Fitting a helical minibinder to a DUF5017 surface

Aromatic rings on a protein surface offer a binder something greasy to hold, but they seldom come without polar neighbors. A binder has to cover the rings while leaving nearby hydroxyls, charges and backbone groups with partners or access to water. That was the problem on this DUF5017 domain-containing protein from Bacteroidales, where the site spread across strands and loops. Every structure and binding effect described here was computed, and none was measured.

The target sequence: MKHLYTILFLIPLFFVASCDDVLKEVDFSVTTEKTSYTVGEEVVFNIVNAPDWVTFYSGEEGKSYPDSYGASIKNMRNELFTYSYSYSNPGTYKVVFVGGNTNYQGSKEQTVTLTLTIK

The starting design, a 79-residue minibinder: FERLYRMYKRVLRRSSRFLKKYLKYVEKARKTGNPRYLARVIRALASILKSSKSLSRRERRRIRMMIMMLVMMFRILLQ

In the starting model, the binder's third and fourth helices supplied most of the contacts. Binder residues R36, A39, F74 and L78 gathered around target W53, while I67, M68 and V71 met target Y104. From the second helix, T32 reached target Y69. Each mutant was built on the current lead, initially this design, and every swap below refers to a binder residue.

Benchmarked against the current lead, F74→A, in the fourth helix, ranked far lower for predicted binding. The phenylalanine had rested against target W53 and T102, and with only a methyl group in its place the binder could not be docked with confidence. Losing that broad nonpolar contact was a plausible cause, though no reliable structure was available to confirm it.

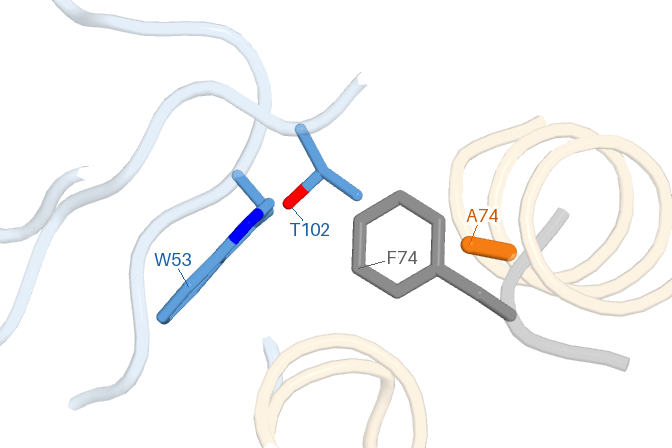
F74→A beside target W53 and T102, with the old side chain in gray, the new one in orange and target residues in blue. Each close-up shows one of several predicted models, with close polar atoms joined by dashes; a bond that most other predictions lack is treated as absent in the text.

Predicted affinity after R43→Y, in the third helix, stood about level with that of the current lead. Tyrosine lay against target S107 just as arginine had, and binder K28 and Y37 picked up contacts with target Y69. Either long side chain could apparently cover the serine. With no clear gain, the swap was dropped.

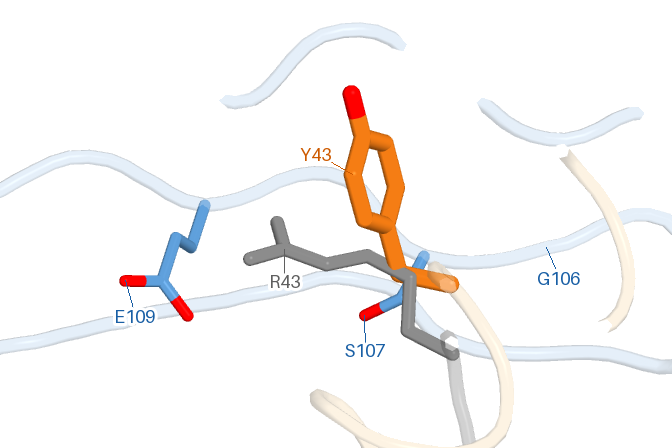
R43→Y with target G106, S107 and E109.

Next came N34→F, in the loop before the third helix, and the result was modelled as a looser binder than the current lead. The asparagine had only brushed target T55, Y57, Y69 and G70, and the mutant had no dependable binding pose. A large ring may have been hard to accommodate where a small polar amide had sat.

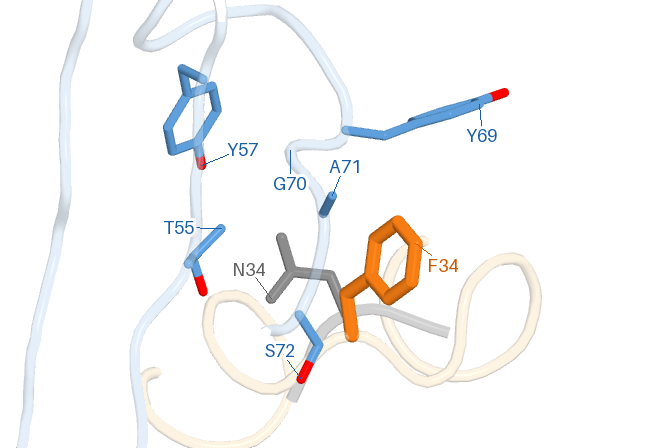
N34→F laid onto the earlier design's pose, with target T55, Y57, Y69, G70, A71 and S72.

Set against the current lead, F74→S ranked about equally for predicted binding. Serine kept neither of the ring's contacts with target W53 and T102, but the binder shifted, bringing its K28 against target Y69, P35 against W53 and R36 against T55. Those contacts may have made up the loss, although they did not explain why serine fared so differently from alanine. The lead kept F74.

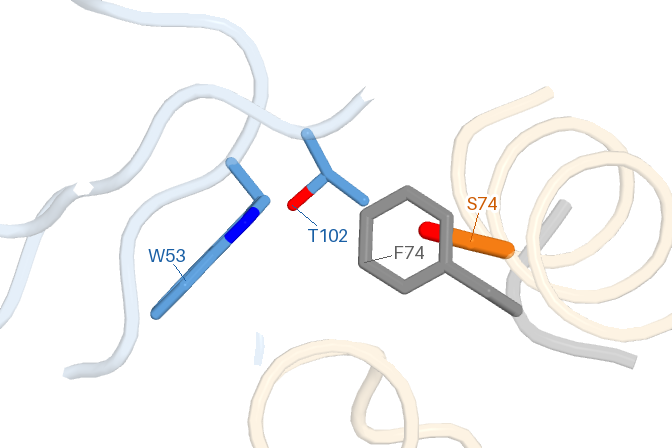
F74→S with target W53 and T102.

Computed affinity after Y37→V + A39→E + K50→M, all in the third helix, fell far below that of the current lead. Y37 had grazed target P66 and S68, K50 had grazed Q105, and A39 had sat against W53. No trustworthy pose emerged for the mutant. Forcing a carboxylate against tryptophan in place of a methyl group looked costly, but the blame could not be assigned to any one swap.

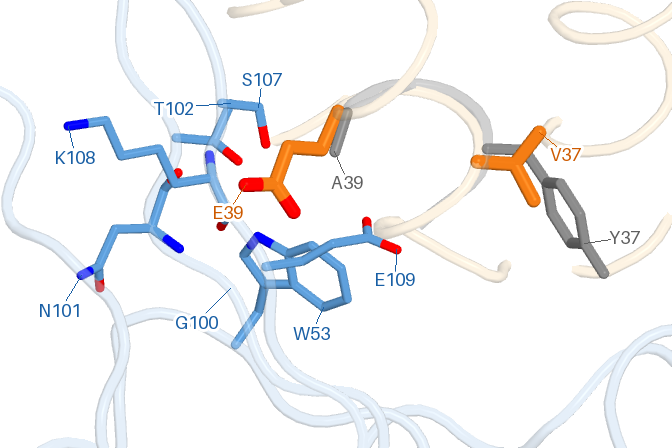
A39→E and Y37→V laid onto the earlier design's pose, with target W53, G100, N101, T102, S107, K108 and E109.

With I42→S, also in the third helix, the design was predicted to be a far looser binder than the current lead. Isoleucine had covered target T102 and G106, and the serine version found no convincing placement. Glycine leaves the backbone of a strand open to close packing, which a branched hydrocarbon probably supplied much better than a short, polar side chain could.

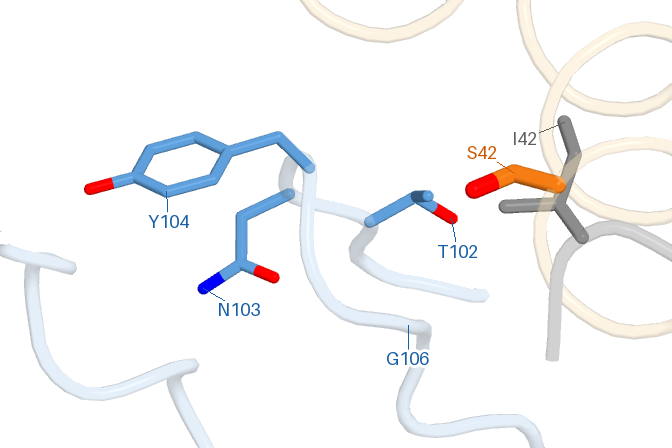
I42→S with target T102, N103, Y104 and G106.

Compared with the current lead, K28→M, in the second helix, ranked higher for predicted binding. Lysine had made no lasting contact, whereas methionine settled against target Y69. Binder Y37 also packed against that tyrosine and hydrogen-bonded to its backbone, and A39 gained a contact with target T102. A flexible, uncharged side chain likely made a better companion for the ring. This mutant became the current lead.

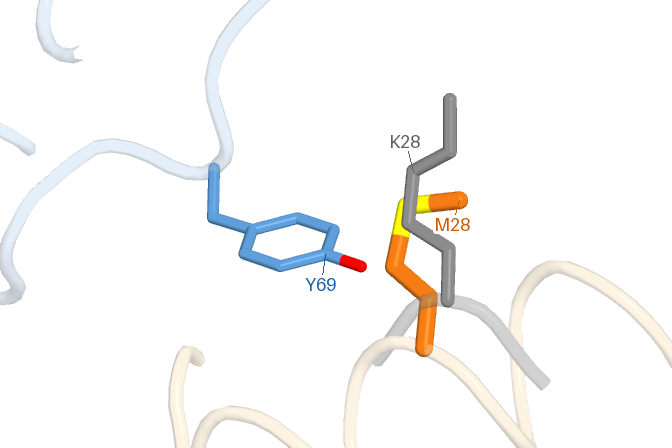
K28→M with target Y69.

Predicted affinity after A46→E, in the third helix, stood far below that of the current lead. Alanine had made only glancing contact with target Q105 and G106, yet the glutamate mutant could not be placed reliably. A lightly contacting residue may still have little room to grow, and here the larger, charged group probably ran into the target's backbone.

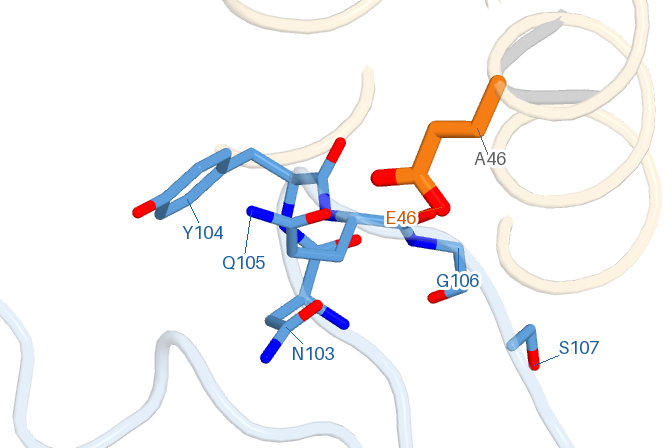
A46→E laid onto the earlier design's pose, with target N103, Y104, Q105, G106 and S107.

The swap I67→F, in the fourth helix, gave what was expected to be a far looser binder than the current lead. Isoleucine had leaned on target Y104, and phenylalanine left the pose uncertain. Two aromatic rings can pair well, but they need space and a suitable angle, which this position may not have offered.

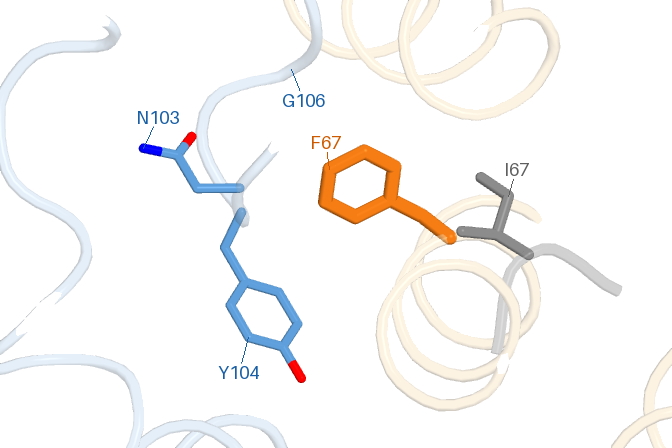
I67→F with target N103, Y104 and G106.

Benchmarked against the same lead, I67→V ranked about equally for computed binding. Valine, one carbon smaller and similarly branched, preserved the contact with target Y104. Together, the two mutants suggested that a compact aliphatic shape mattered more here than extra hydrophobic bulk. I67 stayed in the lead.

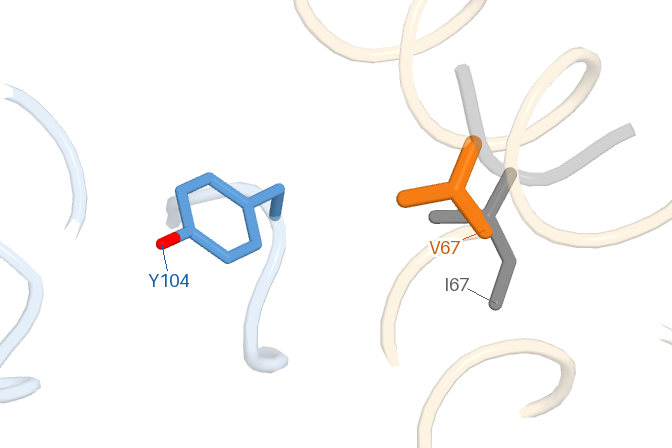
I67→V with target Y104.

Modelled affinity after R36→M, in the third helix, stood far above that of the current lead. Arginine had packed against target W53 and V98 and formed a salt bridge with E109. Methionine kept both packing contacts and added target T55. Meanwhile, binder R43 took over the pairing with E109, and the backbone of binder G33 hydrogen-bonded to target K74. The likely benefit was a nonpolar side chain on a largely nonpolar patch, with the neighboring acid still partnered. This mutant, carrying M28 and M36, became the current lead.

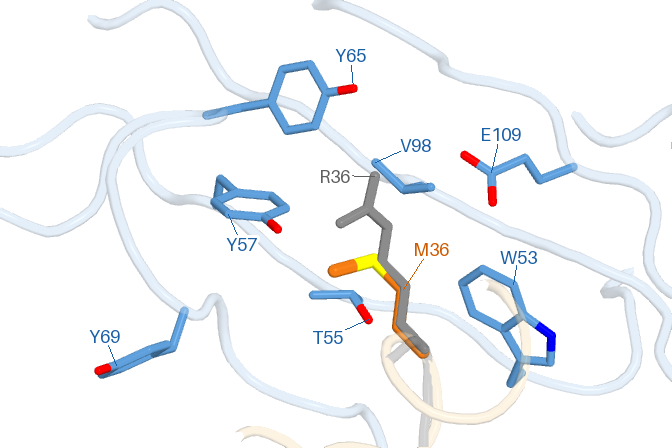
R36→M with target W53, T55, Y57, Y65, Y69, V98 and E109.

P35→I, at the start of the third helix, produced a far looser binder than the current lead, according to the prediction. Proline had only skimmed target W53, S72 and K74. Isoleucine packed against W53 and made a backbone hydrogen bond to S72, and further contacts appeared, including a hydrogen bond from binder N34 to target Y57. However, N34 lost its bonds to target T55 and the Y69 backbone, and G33 lost its bond to target K74. Proline's rigidity may have been holding the adjoining loop in a shape that was worth more than the added packing.

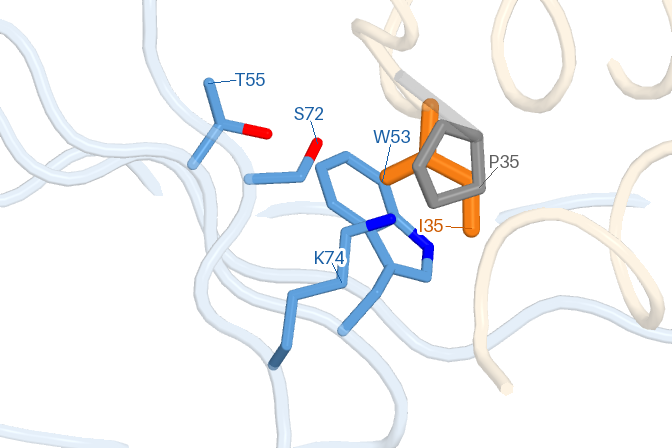
P35→I with target W53, T55, S72 and K74.

Against the current lead, F1→M + K31→E + R43→K ranked higher for predicted binding. Position 1, at the binder's N-terminus, had no stable contact before or after, and position 31, in the second helix, gave up a faint touch on target Y69. K43 stayed against target S107 but lost arginine's packing and salt bridge with E109, while binder K50 gained a hydrogen bond to the backbone of target Q105. These changes did not clearly account for the gain, and no single swap could be credited. All three were carried into the new lead.

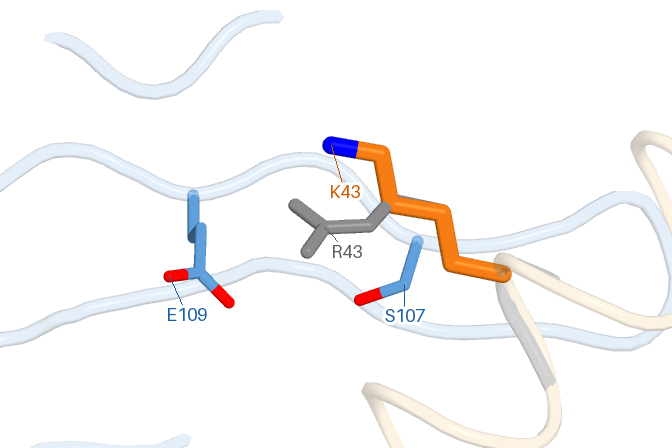
R43→K with target S107 and E109.

Predicted affinity after F74→V stood below that of the current lead. Valine lost the contacts with target W53 and T102, and the binder moved. Its N34 and Y37 traded hydrogen bonds to the target's Y69 backbone for bonds to the G70 backbone, V71 met target N103, and G33 let go of target K74. Across the three replacements of F74, the ring seemed to help fix the pose, with the cost of removing it perhaps depending on how well the binder resettled.

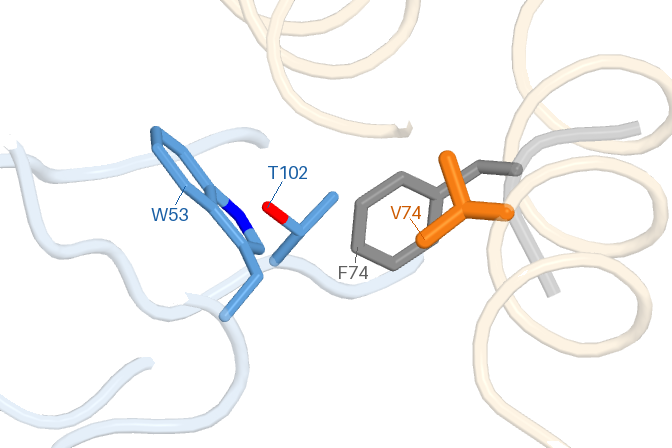
F74→V with target W53 and T102.

N34→F was then evaluated on this newer background, and the result was modelled as a far looser binder than the current lead. Here asparagine had hydrogen-bonded to target T55 and the Y69 backbone while resting on S72. Phenylalanine, unable to make those bonds, spread over target Y69, G70, A71 and S72 in a shifted pose. New contacts formed, including a salt bridge from binder R75 to target D20, but the backbones of binder G33 and L77 both lost their bonds to target K74. As before, a bulky ring appeared to suit this loop less well than a small amide.

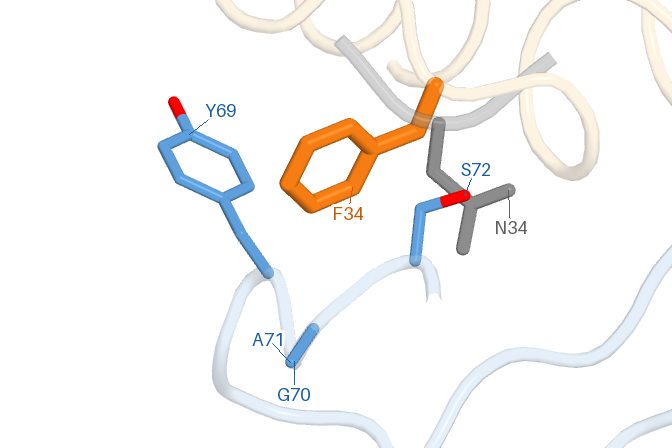
N34→F with the old binder laid onto the new pose, showing target Y69, G70, A71 and S72.

Benchmarked against the current lead, M68→D, in the fourth helix, ranked about equally for predicted binding. Aspartate still touched target Y104, as methionine had. Tolerance of such a different side chain suggested a partly exposed position where a charge could stay hydrated. The swap was not kept.

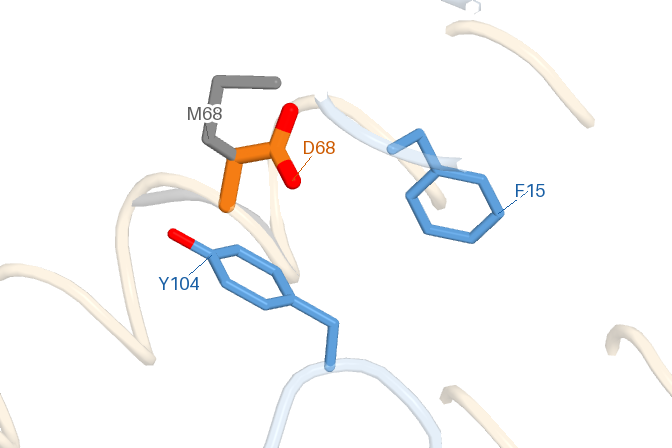
M68→D with the old binder laid onto the new pose, showing target F15 and Y104.

The best design overall therefore carried F1→M + K28→M + K31→E + R36→M + R43→K. It ranked far above the starting design for predicted binding, and its interface was modelled with confidence.

The final sequence: MERLYRMYKRVLRRSSRFLKKYLKYVEMARETGNPMYLARVIKALASILKSSKSLSRRERRRIRMMIMMLVMMFRILLQ

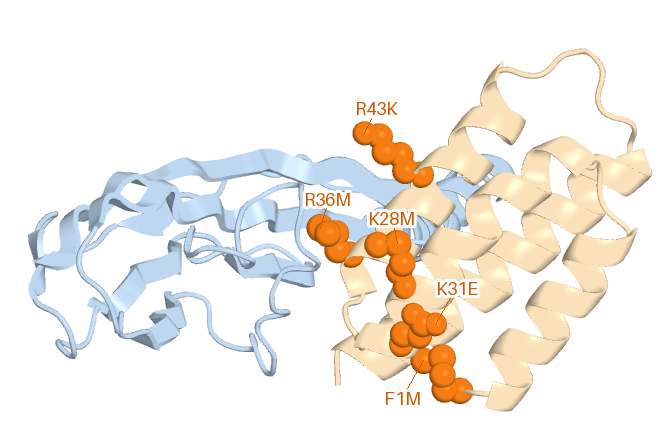
The whole final complex, with the target in pale blue, the binder in pale orange and the side chains that differ from the start as orange spheres.

For this target, the predictions favored nonpolar cover over the aromatic residues. Methionine suited binder position 36, over target W53, T55 and V98, and position 28, beside target Y69. Binder I42 provided hydrophobic packing on target T102 and G106, and a compact branched residue, isoleucine or valine, suited position 67 against target Y104. F74, against target W53 and T102, was never bettered, although serine roughly matched it in a shifted pose. Binder positions 43 and 68 were more forgiving.

Around that packing, the models favored keeping binder N34 and P35, so that the G33–N34 loop could hydrogen-bond to target T55, K74 and the Y69 backbone. The final design also kept a partner for target E109, in binder R40. The changes to avoid, by these predictions, were rings at binder positions 34 and 67, isoleucine at 35, serine at 42, alanine or valine at 74, and glutamate at 46 and possibly 39, where alanine's small size seemed to let the helix lie close to the target.